A glutamate in a loop, with a cysteine and a lysine just after it, marks the site where a nanobody is modelled against the large ribosomal subunit protein bL33 from Eubacteriales. All structures and binding outcomes here are computed, not measured.

Target sequence: MPKNGGGYTEEAGFKTMQMKTLEVEVVRVRITLACTECKQRNYNMTKEKKNHPERMETKKYCKFCQRHTMHKETK

Starting nanobody: QVQLVESGGGLVQPGGSLRLSCAASGFTGSIHAEGWFRQDPGKEREFVAALHVFDGDTAYADSVKGRFTISRDNAKNTLYLQMNNPKPEDTAVYYCARLVRPRSVYRAESYNYWGQGTQVTVSS

Predicted complex (target, then binder):
């Protein structure tokens, strides 16, 4: 008797092909955003790797430069 | 006594090359960055290049990218600006500077110590 006997039910003996549910795994990685002008590591956050495979760049406030500057993802 | 001394300025022909030097002495604390600025009479100092001390990363003004190279010799405590293919627009007094605090390398106001400047003239 096959171990997958649950797939063989009383409902007509139909051989059911198990459909593997596609699980969209959300992989989040920790990143640090560093000011490109002073190199200070101002923001720690996570990003969803699937949606943002490339290194992140965004303008954010830098307290050291006292202005909004471009920040880039760093290791 | 803290001091920055530029040298190597002078007259250069378009398409030639010139290397500026900045010898530093008397510094005892940590340095965040070193940079080169230039100035025409009556104008504010313009950013040229910077070197981040902790990771060695470099930054350049768009007008000099691919032509100028910033570097340093740690043994001589000397910063360099290699000026290749200079243009008449590069004529200015060139200043080296040191940045002590973690602030923008692009802004002259960030820098704490300045040299006296050296004239570079690119003939037209």
């Amino acid at each position: 008797m096959p171990k997958n006997g649950g797939g063989y039910t009383e409902e007509a003996g139909f051989k059911t092909m198990q459909m593997k549910t596609l699980e969209v795994e959300v992989v989040r990685v920790r990143i640090t955003l560093a000011c490109t002008e002073c190199k200070q590591r101002n923001y720690n956050m996570t990003k969803e790797k699937k949606n943002h495979p490339e290194r992140m760049e965004t303008k954010k406030y830098c307290k050291f430069c006292q202005r909004h500057t471009m920040h880039k993802e760093t290791k | 006594q803290v001091q920055l001394v530029e040298s190597g300025g002078g007259l250069v022909q378009p398409g030639g090359s010139l290397r500026l030097s900045c010898a530093a002495s008397g510094f005892t604390g940590s340095i965040h960055a070193e940079g080169w600025f230039r100035q025409d009479p009556g104008k504010e100092r313009e950013f040229v290049a910077a070197l981040h001390v902790f990771d060695g990363d470099t930054a350049y003004a768009d007008s000099v990218k691919g032509r100028f190279t910033i570097s340093r010799d740690n043994a001589k405590n000397t910063l360099y600006l290699q000026m290749n293919n200079p243009k008449p627009e590069d004529t200015a007094v060139y200043y080296c500077a040191r940045l002590v605090r973690p602030r923008s390398v692009y802004r002259a106001e960030s820098y704490n110590y300045w040299g006296q400047g050296t004239q570079v003239t690119v003939s037209s």

Numbering runs sequentially along each chain, not by an antibody scheme. The site comprises the target's loop residues T36 to Q40, F64 and C65, plus R67 on a strand. Each variant edits the parent, meaning the best nanobody so far.

The first variant changes R to A at position 103 and S to A at position 104, both in CDR3. R103 hydrogen-bonds to the backbone of target F64, and S104 to target E37. Would dropping this variant mean missing a better binder? No, predicted binding declines steeply, and no reliable pose emerges. Alanine's side chain can make neither bond, but the two losses cannot be weighed separately.

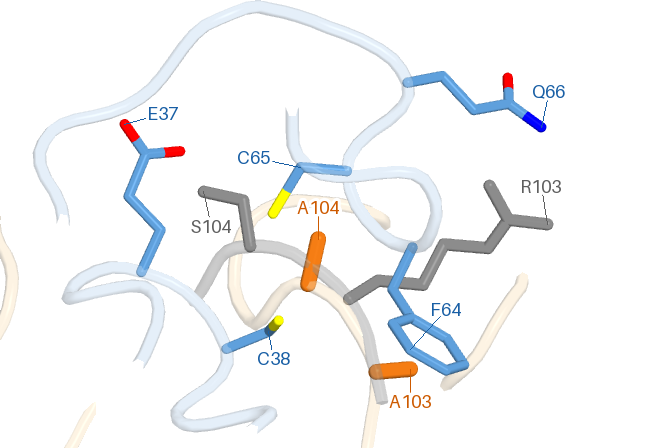
R to A at 103 and S to A at 104, with old side chains gray, new ones orange, and target E37, F64 and C65 blue. These views use one predicted model apiece and draw its polar contacts as dashes; the text counts only contacts that most of the models share.

Does R to Y at position 103, which replaces the arginine bonded to target F64, weaken binding? Yes, the prediction is far worse, and the nanobody cannot be placed with confidence. In this parent, tyrosine apparently fails to make up for the lost hydrogen bond.

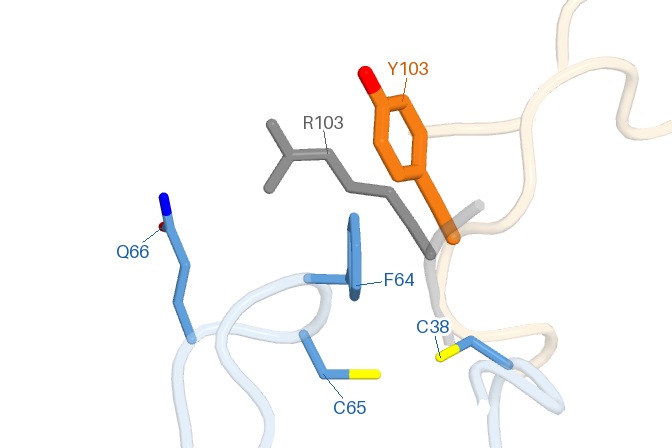
R to Y at 103, beside target C38, F64 and C65.

In CDR3, P102 rests against target Q40 and F64, while R107 lies along target R67 despite their like charges. Do P to S at position 102 and R to Y at position 107 cost us anything? Yes, much predicted binding is lost, along with any dependable pose. Losing proline's rigidity may loosen the loop, though either edit could be responsible.

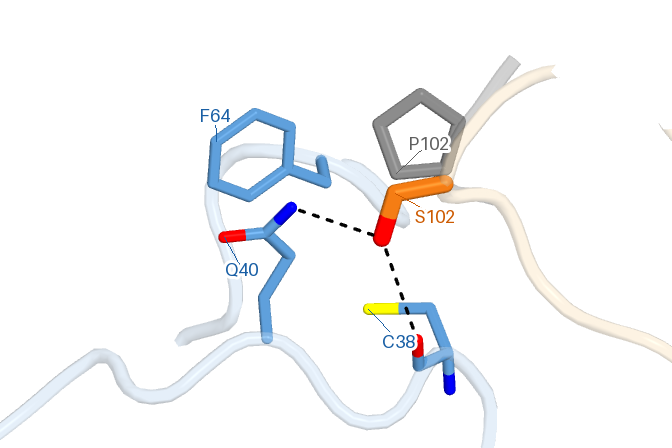
P to S at 102, beside target Q40 and F64.

Y106, also in CDR3, leans on target E37. Before Y to D at position 106 goes on the order sheet, does it hurt binding? Yes, modelled binding suffers badly, and the placement becomes uncertain. Aspartate removes a broad ring and would bring negative charge near the glutamate, both plausible penalties.

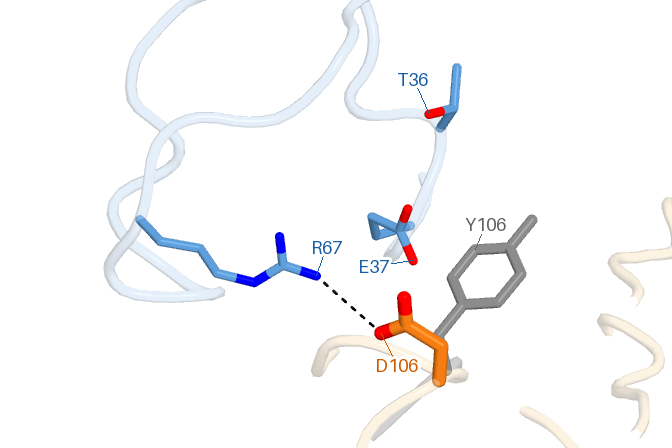
Y to D at 106, beside target T36, E37 and R67.

H52, in CDR2, sits against target K39. With H to W at position 52, does the variant bind less or more avidly than the parent? More avidly, by prediction, and it becomes the parent. W52 keeps the K39 contact and also reaches target E37, so its larger ring probably helps by covering both side chains.

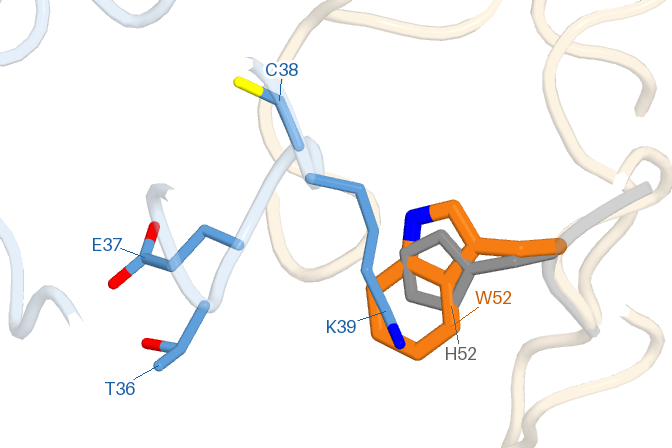
H to W at 52, beside target E37, C38 and K39.

In CDR3, V105 makes a backbone-to-backbone hydrogen bond with target E37, and A108 has no lasting contact. Is binding gained or reduced with V to I at position 105 and A to S at position 108? Neither; the prediction is about the same, and the parent stays. I105 keeps the bond, which needs no side-chain atoms, and S108 finds no steady partner.

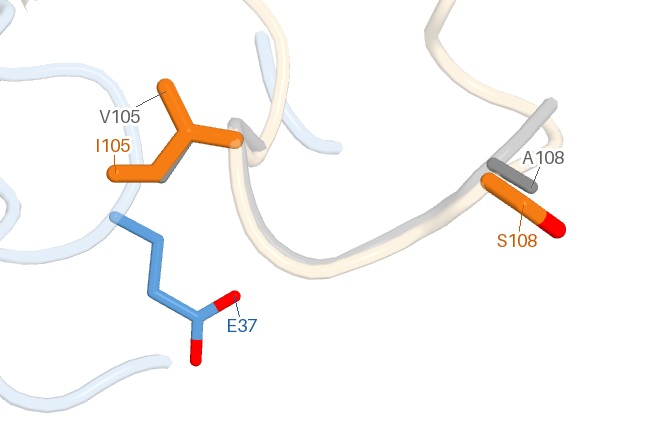
V to I at 105 and A to S at 108, with target E37.

Next comes R to Y at position 103 with S to G at position 110. R103 bonds to the backbone of target F64, while S110, in CDR3, has no steady contact. Would dropping this variant mean missing a better binder? Yes, it is predicted to bind better and becomes the parent. Y103 settles against target C65, and G110 makes no regular contact. Since the same tyrosine fared so poorly before, it seems to depend on W52, on a flexible G110, or on both.

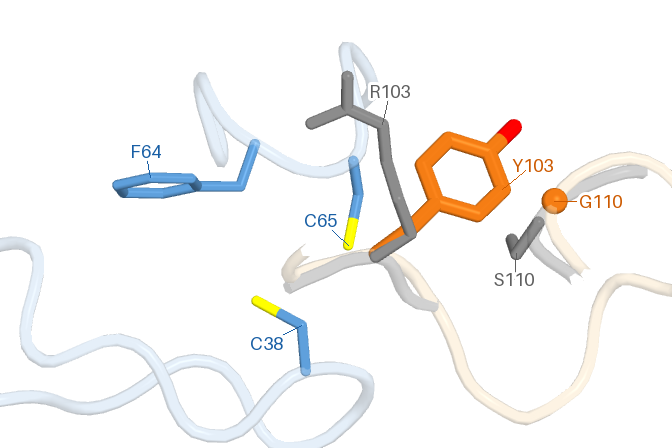
R to Y at 103 and S to G at 110, with target C38, F64 and C65.

The parent's W52 covers target E37 and K39, and its Y103 meets target C65. Do W to F at position 52 and Y to S at position 103 weaken binding? Yes, predicted binding falls. F52 touches target C38 and K39 but misses E37, and S103 only grazes the site. Either smaller side chain could explain the decline.

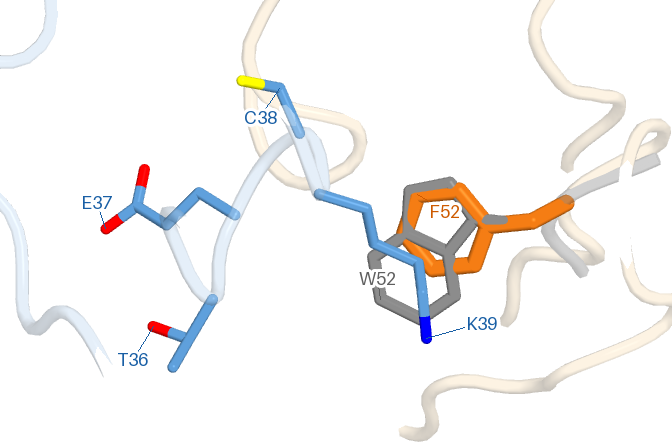
W to F at 52, beside target E37, C38 and K39.

S104 hydrogen-bonds to target E37, and Y106 lies against that same glutamate. Do S to Y at position 104 and Y to R at position 106 cost us anything? Yes, the computed loss is large, with no trustworthy pose. Arginine might be expected to attract E37, but any such benefit fails to offset replacing these two partners.

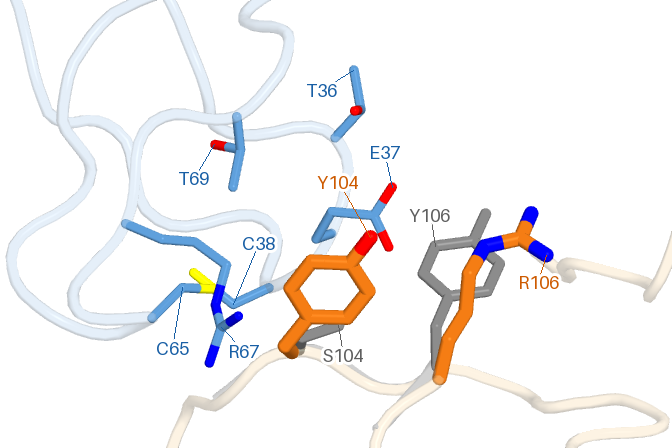
S to Y at 104 and Y to R at 106, with target E37, C65 and R67.

W52 and Y106 both contact target E37, and W52 also covers target K39. Before we order W to D at position 52 with Y to K at position 106, does the pair hurt binding? Yes, predicted binding suffers severely, and the pose is unresolved. The new charges could in principle complement K39 and E37, which suggests that ring surface matters more here than charge matching.

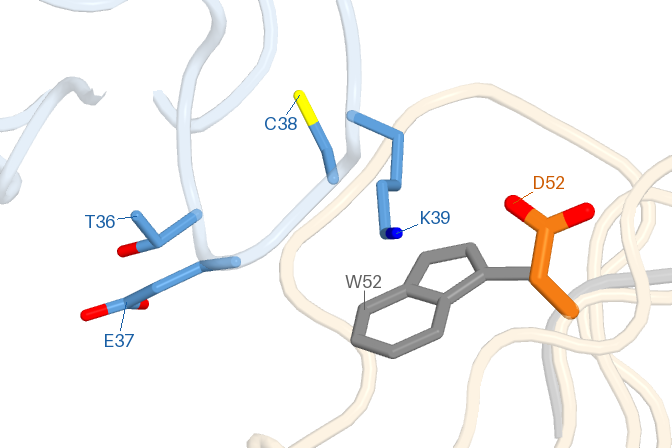
W to D at 52, laid onto the earlier design's pose, beside target E37 and K39.

Another variant pairs W to F at position 52 with Y to R at position 103, replacing the rings on target E37, K39 and C65. Does it bind less or more avidly than the parent? Less avidly, in the model. F52 again trades target E37 for C38, while R103 merely brushes the site without regaining its bond to target F64. The blame cannot be divided.

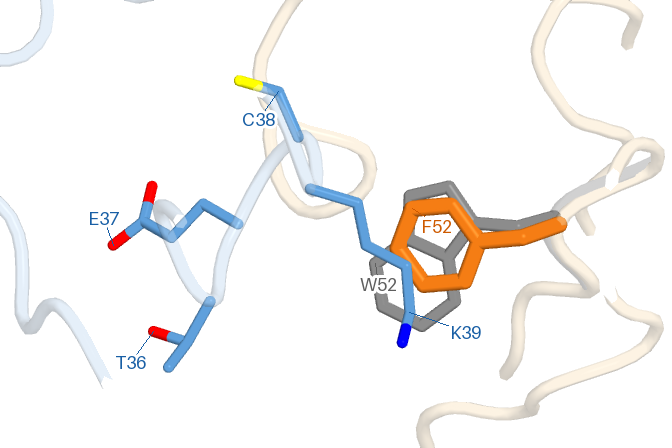
W to F at 52, with target T36, E37, C38 and K39.

Is binding gained or reduced with S to Y at position 104 alone, replacing the serine bonded to target E37? Sharply reduced, by prediction, and no convincing pose remains. Tyrosine probably crowds this spot and carries its hydroxyl too far out. This edit could by itself account for the earlier decline when it accompanied R106.

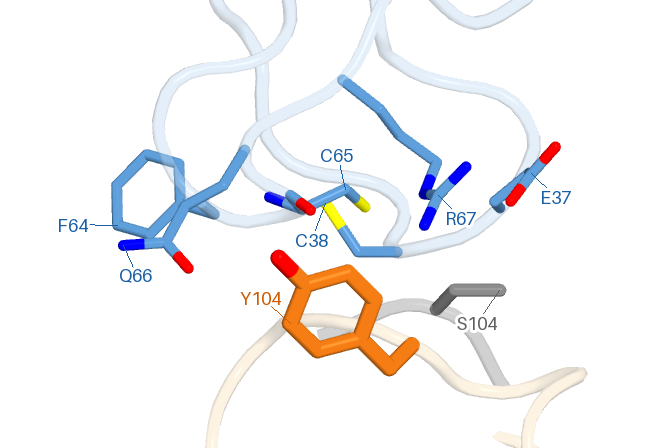
S to Y at 104, laid onto the earlier design's pose, beside target E37, C65 and R67.

Y103 lies against target C65, and G110 has no steady partner. Would dropping the variant with Y to G at position 103 and G to S at position 110 mean missing a better binder? No, predicted binding declines. G103 scarcely meets the target, and S110 gains no contact. The missing ring is a likely cause, though serine could also alter the loop's shape.

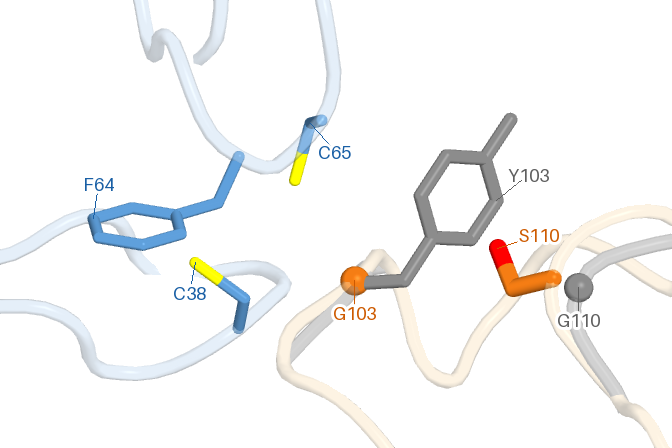
Y to G at 103 and G to S at 110, with target C38, F64 and C65.

R101, in CDR3, only skims target F64, while Y103 rests on target C65. Do R to K at position 101 and Y to F at position 103 weaken binding? No, predicted binding looks about the same, and the parent is kept. K101 has no stable contact, and F103 still meets C65, suggesting that the ring matters more than tyrosine's hydroxyl.

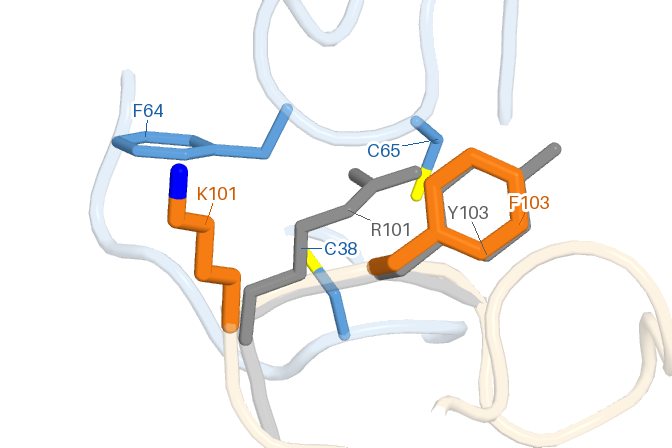
R to K at 101 and Y to F at 103, with target C38, F64 and C65.

Does S to D at position 104, replacing the hydrogen-bond donor to target E37, cost us anything? Yes, a great deal of predicted binding. D104 gains a salt bridge with target R67 but presses its negative charge against E37, and the nanobody's W52 loses touch with that glutamate. The repulsion and lost contacts probably outweigh the new bridge.

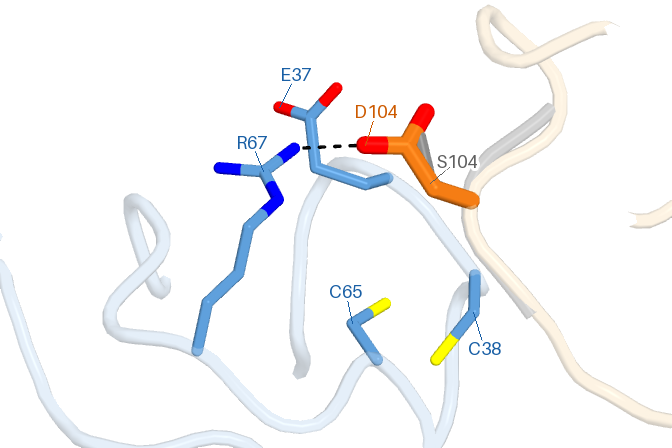
S to D at 104, beside target E37 and R67.

W52 spans target E37 and K39. Before W to Q at position 52 is ordered, does it hurt binding? Yes, the predicted drop is large. Q52 touches only K39, and that lysine loses its salt bridge with the nanobody's D55 and its close fit against D57. The ring may therefore also help organize its CDR2 neighbours.

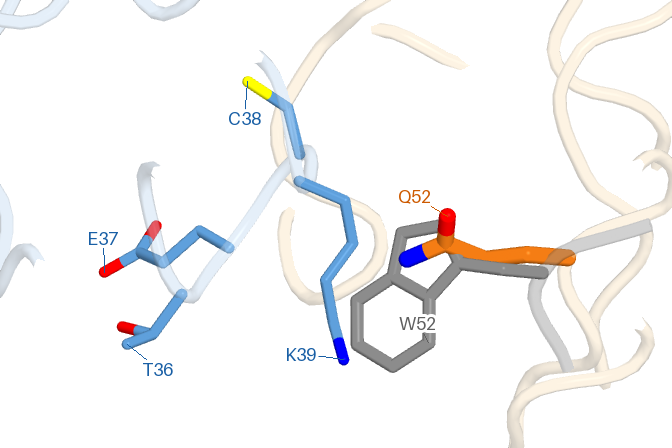
W to Q at 52, beside target E37, C38 and K39.

The best design carries H to W at position 52, R to Y at position 103 and S to G at position 110. It is predicted to bind far better than the start, with a confidently modelled interface.

Final nanobody: QVQLVESGGGLVQPGGSLRLSCAASGFTGSIHAEGWFRQDPGKEREFVAALWVFDGDTAYADSVKGRFTISRDNAKNTLYLQMNNPKPEDTAVYYCARLVRPYSVYRAEGYNYWGQGTQVTVSS

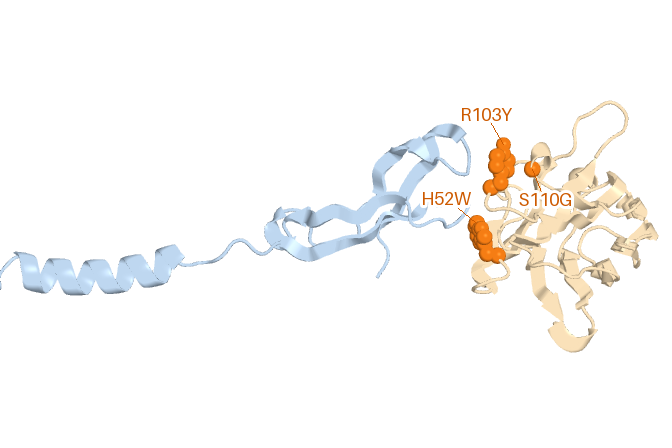
The final complex, with the target pale blue, the nanobody pale orange, and side chains that differ from the start as orange spheres.

The predictions favor a binder that surrounds target E37 with a small hydrogen-bond donor at position 104, a backbone bond from 105, where valine or isoleucine serves, and a ring at 106. They favor tryptophan at 52, reaching both E37 and target K39, with the binder's F54, D55 and D57 gathered around that lysine. With W52 and G110 present, tyrosine or phenylalanine at 103 suits target C65.

The binder's H32 bonds to the backbone of target C38, P102 covers target Q40 and F64, and R107 lies along target R67, though none is tested alone. The predictions argue against bulk or negative charge at 104, smaller side chains at 52, and trading the ring at 106 for a charge.